The target is an HNH endonuclease signature motif containing protein from Enterobacteriaceae.

Target sequence: MTKTQIELEEVRDRLTICSGYEWEIYPKNNRYIVSEYGEIYTTIGKGRILKPSVMKSGYIRYNLENGHEYIHRIVSFTFWGDQTEDGLEVDHIDRNKSNNHYTNLRWVTRKENCNNRGRRSKK

Starting antibody Fv, numbered sequentially along each chain: VH: EVQLVESGGGLVQPGGSLRLSCAASGFTFDDYYMHWVRQAPGKGLEWVAYINVDDGSTSYADSVKGRFTISADTSKNTAYLQMNSLRAEDTAVYYCARDDDDEPYFFAYWGQGTLVTVSS VL: DIQMTQSPSSLSASVGDRVTITCRASQSIYYNLAWYQQKPGKAPKLLIYSVRHLYSGVPSRFSGSRSGTDFTLTISSLQPEDFATYYCQQHYSILRPATFGQGTKVEIK

Predicted complex (target, then binder):
Amino acid sequence: MTKTQIELEEVRDRLTICSGYEWEIYPKNNRYIVSEYGEIYTTIGKGRILKPSVMKSGYIRYNLENGHEYIHRIVSFTFWGDQTEDGLEVDHIDRNKSNNHYTNLRWVTRKENCNNRGRRSKK
Amino acid sequence: EVQLVESGGGLVQPGGSLRLSCAASGFTFDDYYMHWVRQAPGKGLEWVAYINVDDGSTSYADSVKGRFTISADTSKNTAYLQMNSLRAEDTAVYYCARDDDDEPYFFAYWGQGTLVTVSS
Amino acid sequence: DIQMTQSPSSLSASVGDRVTITCRASQSIYYNLAWYQQKPGKAPKLLIYSVRHLYSGVPSRFSGSRSGTDFTLTISSLQPEDFATYYCQQHYSILRPATFGQGTKVEIK
């Protein structure tokens, strides 16, 4: 049973109030609500916070309804918008793959992503 | 301390050219984007261009594309804005700005500005 | 291009007032928004980045929020040093132009 947009917004707002930080409806699938820290609440059933998988690479991944996705991409789609059609990639500013707060994530060119930027890795 | 100092502004006739300089100090110049932002008298802010000093990539506002060229000289820690085919609507104070350490494209540091007047 | 529309264009307020400035994006920009303060004859100063994060040294009386494409800058208790012009700015994509709102001038009542 699909919840209405108003019902989903109410759940999002309660999550924001209760946690004290921002939650937003996942644009790729509105059955999920994503926190600024990279937590995922599913509205399926009674609702709950999902548990992630940590990959060998150090990246964090979630198995969602129709497949899996990396949390840095989920958070970036949610808070920054999807910029994959422009050929951009998501980068961890501090290079810590476990820090998926949206302010630590950016859409960058592949050229910029490959460069050794001093403010994140060294000066 | 981060410092940005613009120079090269002045009075120029329509169709003329001018080169602005932004001398930078207090940071590792290659690690940042450098921007130009302008403000016409009594008007709001208009982003003009950036250069990623590290890889040389650039972007321009439509209003200046094809007429202005942004560049950087890492040996002098200086960004430049070459302005050609100047028009009356290019009259403005031109600021150079640097992005934040953590949030590129948001302008954490600004120079004092240099005035460009395009008038017959 | 993404247009940023600020309202009001100016307002008059007294010290101690709660001041609210709104900026609307012409399309979704998600959290790609900053606020700047500018005083006459001075360069702009970054206040808030990424909708609600205070830049270093910015007093806690400043806050930002988002509802869809509507963004709000709030000054909870206006101080004498807060009389200035405020601009919102988006840079949704590094491949697209950044744009500023027209500005909101906050004046002494």

All structures and binding effects here are predictions rather than measurements, and may be mistaken.

## Mutant 1

VH D54E/D55S with VL R52V is predicted to bind worse than the starting design. VL R52 pairs with target E36, a salt bridge that valine cannot make, while VH S55 gives up the aspartate's contact with target K111. Either loss could be responsible. VH position 54 only grazes target N115 in both forms.

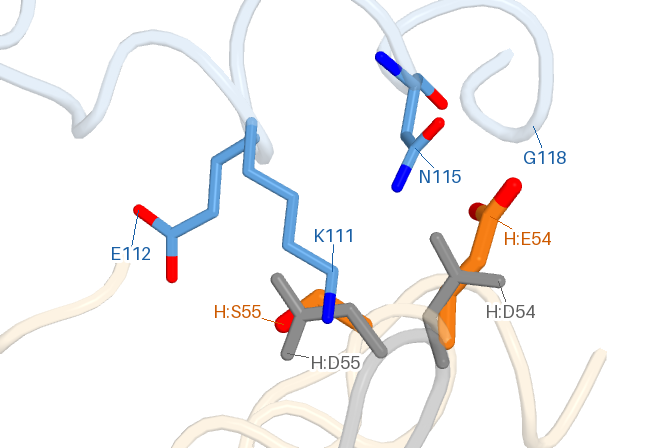
VH D54E/D55S near target K111, E112 and N115, with old side chains gray, new ones orange and target residues blue. Each close-up shows one of several predicted models, with close polar atoms joined by dashes; the discussion ignores those that don't recur across predictions.

## Mutant 2

Computed binding goes down with VL Y92N/R96L. VL N92 keeps the backbone hydrogen bond to target Q83, so the likelier cost is the salt bridge between VL R96 and target D86, which leucine replaces with nothing. VL L95 also leaves target L88.

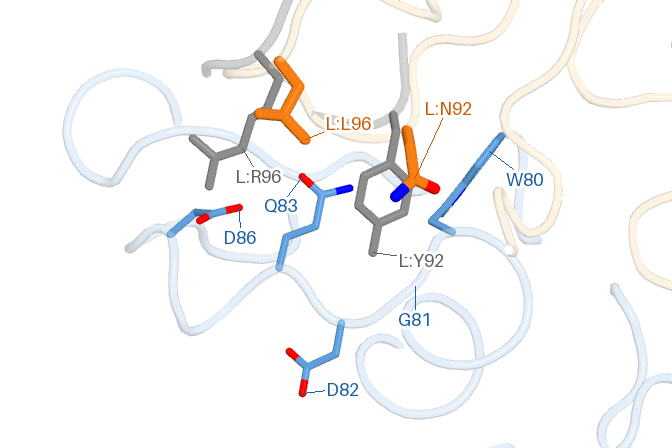
VL Y92N/R96L beside target W80, Q83 and D86.

## Mutant 3

VH D54N/D102R is predicted to be beneficial and becomes the incumbent. VH N54 hydrogen-bonds to target N115, which the aspartate only brushed. VH R102 lies loosely near target I93 and T103. The new bond may help, but neither change is tested alone.

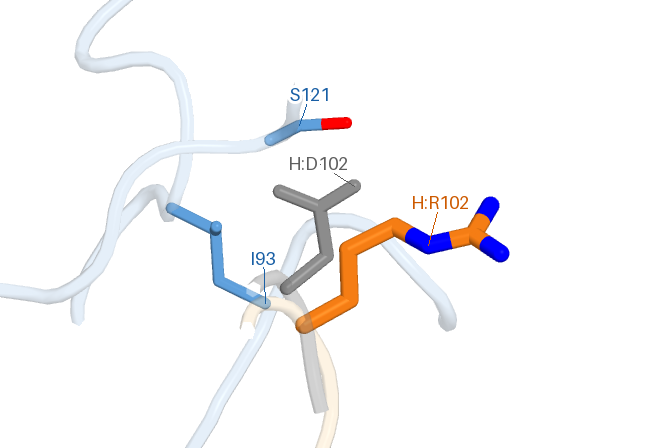
VH D102R with target I93 and S121.

## Mutant 4

VH R102K with VL Y30I/L95I scores far below the incumbent. The ring of VL Y30 covers target F79, W80 and G81, whereas isoleucine reaches only F79. VL I94 and I95 both lose hold of target L88, and VH K102 sits as loosely as the arginine. Reduced hydrophobic coverage plausibly explains the drop.

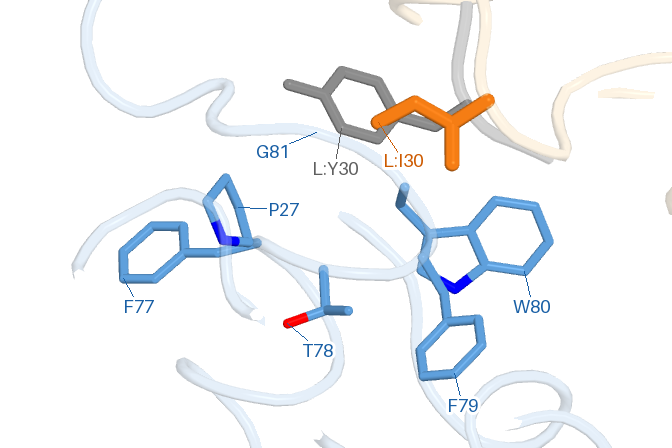
VL Y30I against target F79, W80 and G81.

## Mutant 5

VH N54L with VL Y31F is predicted to be neutral, so the incumbent stays. VH L54 rests against target N115 instead of hydrogen-bonding to it. VL F31 loses the hydrogen bond to target E24 but keeps the ring contacts and the backbone bond to target F79, and adds contact with E22. Packing may compensate for the polar losses.

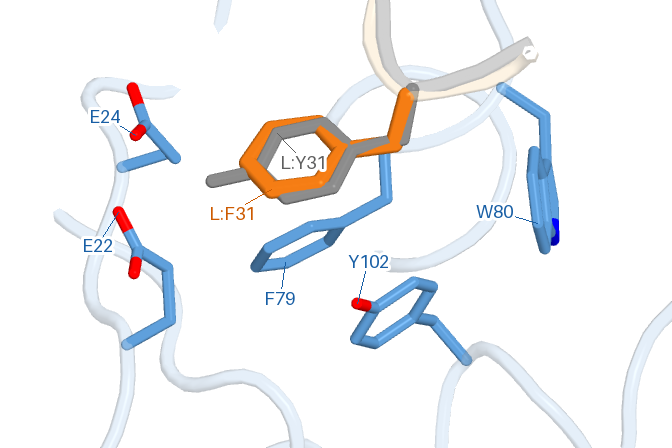
VL Y31F among target E22, E24, F79, W80 and Y102.

## Mutant 6

Computed binding is essentially unchanged by VH D99Y with VL Y30F/S50D, and none is kept. VH Y99 forfeits the salt bridge to target R119. VL F30 preserves the tyrosine's contacts and extends to target P27 and T78, suggesting that the ring matters more than its hydroxyl. VL position 50 stays against target W80.

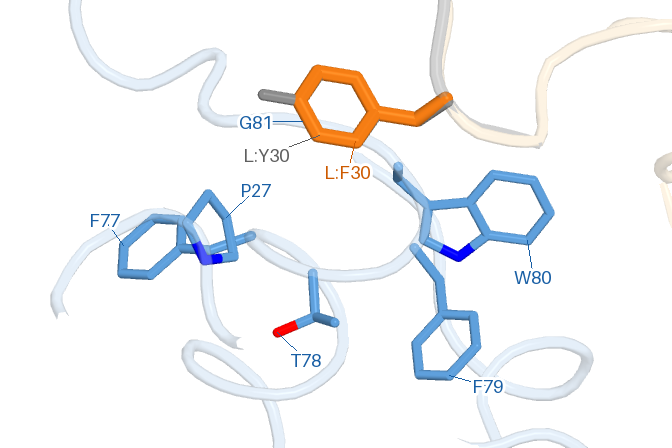
VL Y30F with target P27, T78, F79, W80 and G81.

## Mutant 7

VH D55E/E103M with VL N32S is predicted to bind better, and all three changes carry forward. The longer VH E55 still meets target K111 and adds hydrogen bonds to N115 and the E112 backbone. VH M103 settles against target W80 and R106, where glutamate made little contact; a flexible nonpolar chain probably suits the tryptophan better than a charge. VL S32 still touches target W80 but loses the bond to its backbone.

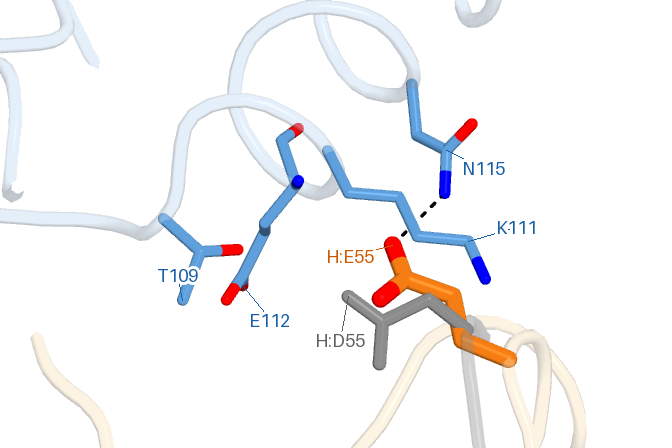
VH D55E near target T109, K111, E112 and N115.

## Mutant 8

VH D30F with VL S93N scores level with the incumbent and is set aside. VH position 30 has no lasting contact with the target either way. VL N93 hydrogen-bonds to target Q83 and D86, which serine only skims, yet these bonds bring no evident predicted gain.

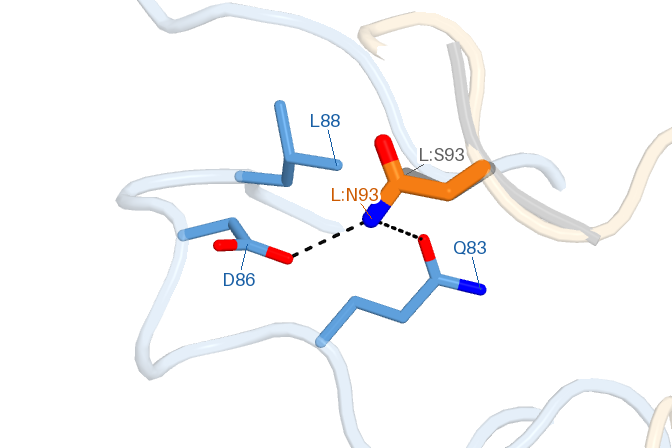
VL S93N beside target Q83, D86 and L88.

## Mutant 9

The predicted effect of VL Y31F/Y92P is neutral, leaving the incumbent in place. VL F31 loses hydrogen bonds to target E22 and E24, and contact with W80, but retains the backbone pairing with F79. VL P92, lacking an amide hydrogen, loses the backbone bond to target Q83. A new bond from VH E55 to target T109 may partly offset this.

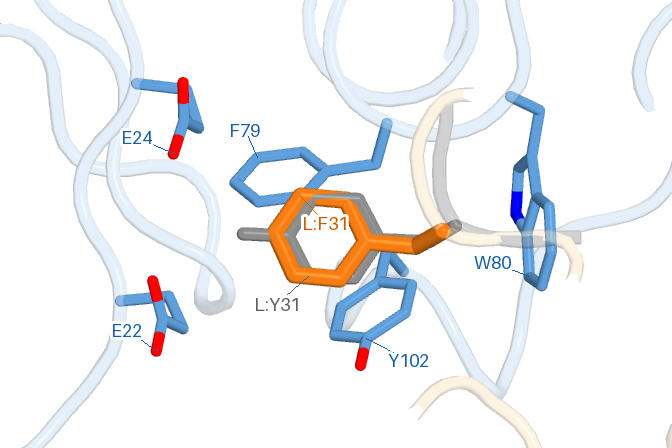
VL Y31F with target E22, E24, F79, W80 and Y102.

## Mutant 10

Computed binding goes up with VH E55D/D100L and VL S93N, making this the incumbent. Back as aspartate, VH position 55 trades its bonds to target E112 and N115 for one to T109, despite lying near the like charge of E112. VL N93 bonds to target D86, though it brought no gain in mutant 8. VH L100 makes no lasting target contact but may reshape its loop, since VH R102 gains a backbone bond to target R106. The credit cannot be assigned to one change.

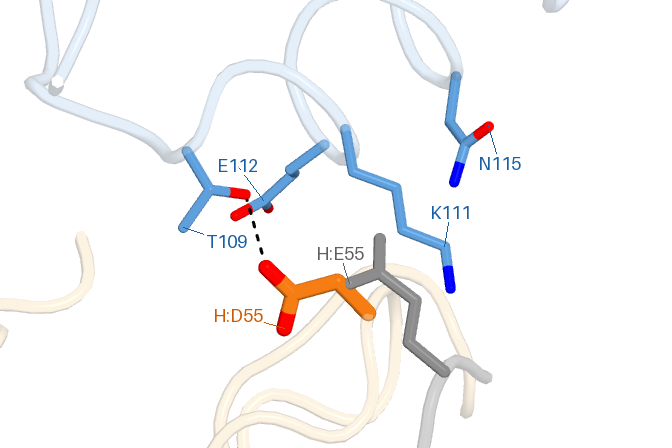
VH E55D among target T109, K111, E112 and N115.

## Mutant 11

VH D30S/M103S with VL S32N is predicted to bind about as well as the incumbent and is not adopted. VH S103 touches target R106 in place of W80 and T103, and VH R102 loses its bond to target N116. VL N32 still meets target W80, while VH S30 drops only a faint contact with target R119. The methionine therefore seems dispensable in this combination.

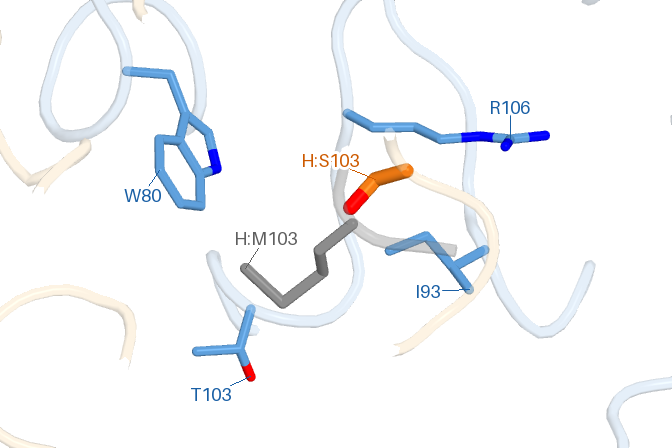
VH M103S near target W80, T103 and R106.

## Mutant 12

VH N52G/R102S/Y105V is predicted to be strongly deleterious. In the incumbent, VH R102 hydrogen-bonds to target N116 and the I93 backbone and lies along I93 and R106; serine keeps only the backbone bond to R106. Valine loses VH Y105's contacts with target W80 and R106 and its bond to the W107 backbone. VH N52 and Y33 both lose their bonds to target E112. These small replacements probably strip too much from the interface.

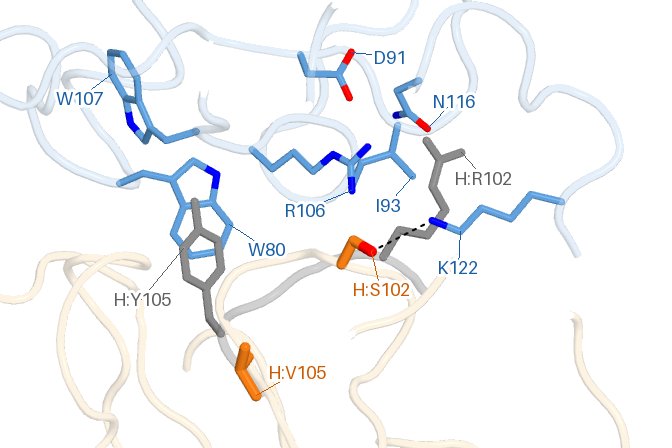
VH R102S/Y105V with target W80, I93, R106, W107 and N116.

## Mutant 13

VH D55F/D101N with VL Y31W scores below the incumbent. VH F55 touches target K111 and E112 but cannot hydrogen-bond to T109. VL W31 loses the bonds to target E22 and E24, as phenylalanine did without evident cost, but also loses contact with Y102, perhaps through a poorer fit. VH N101 stays peripheral, while neighbouring VH R102 lets go of target N116.

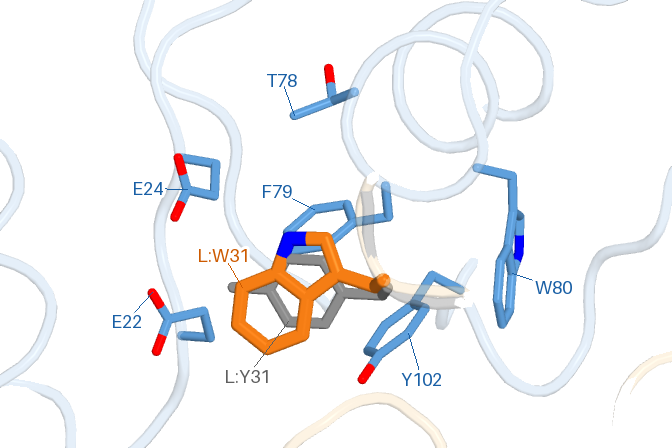
VL Y31W among target E22, E24, F79 and Y102.

## Mutant 14

Computed binding falls with VH D31E/D101S/Y105F. VH E31 switches its salt bridge from target R119 to K123, and VH S101 remains marginal. VH F105 loses the bond to the target W107 backbone along with the ring contacts, suggesting that the hydroxyl holds the tyrosine in place. VH R102 also disengages from target R106 and N116.

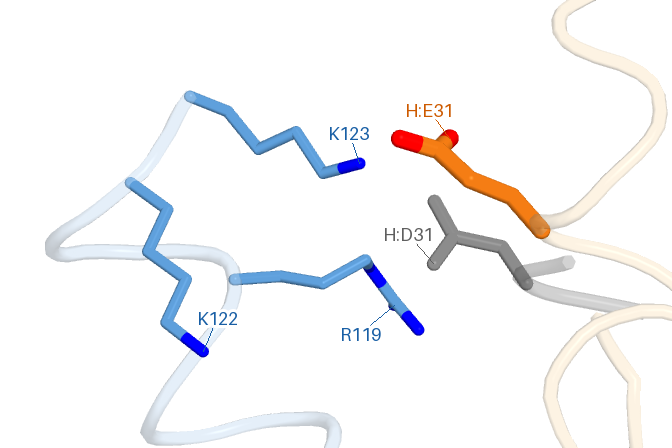
VH D31E near target R119, K122 and K123.

## The resulting design

Mutant 10 is the overall best and is predicted to bind far better than the start, with a confidently modelled interface. It carries VH D54N/D100L/D102R/E103M and VL N32S/S93N.

Final sequence: VH: EVQLVESGGGLVQPGGSLRLSCAASGFTFDDYYMHWVRQAPGKGLEWVAYINVNDGSTSYADSVKGRFTISADTSKNTAYLQMNSLRAEDTAVYYCARDLDRMPYFFAYWGQGTLVTVSS VL: DIQMTQSPSSLSASVGDRVTITCRASQSIYYSLAWYQQKPGKAPKLLIYSVRHLYSGVPSRFSGSRSGTDFTLTISSLQPEDFATYYCQQHYNILRPATFGQGTKVEIK

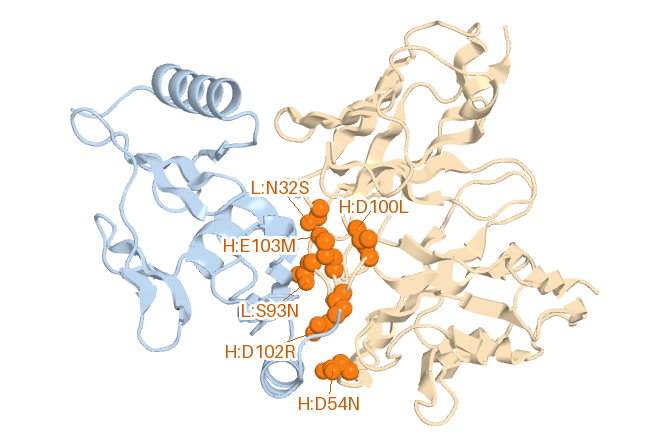
The final complex, with the target pale blue, the binder pale orange and side chains that differ from the start as orange spheres.

The predictions favor aromatic coverage of the target's F79, W80 and Y102 patch. Tyrosine or phenylalanine serves at VL 30 and 31, whereas mutants with isoleucine at VL 30 or tryptophan at VL 31 fare worse. VH 105 appears to need tyrosine, whose ring meets target W80 and R106 while it bonds to the W107 backbone. Arginine is favored at VH 102, reaching target I93 and N116.

Around this core, the models favor polar VH Y33 and N52 facing target E112, and an acidic residue at VH 55 beside target K111. VL R52 and R66 complement the target's acidic E22, E24 and E36, while VL N93, I94 and L95 cover target D86 and L88.

Because every mutant combines changes, these preferences are inferences. The predictions argue against shrinking the large contact residues or swapping arginines that form salt bridges for aliphatic side chains, and show that an added hydrogen bond need not improve computed binding.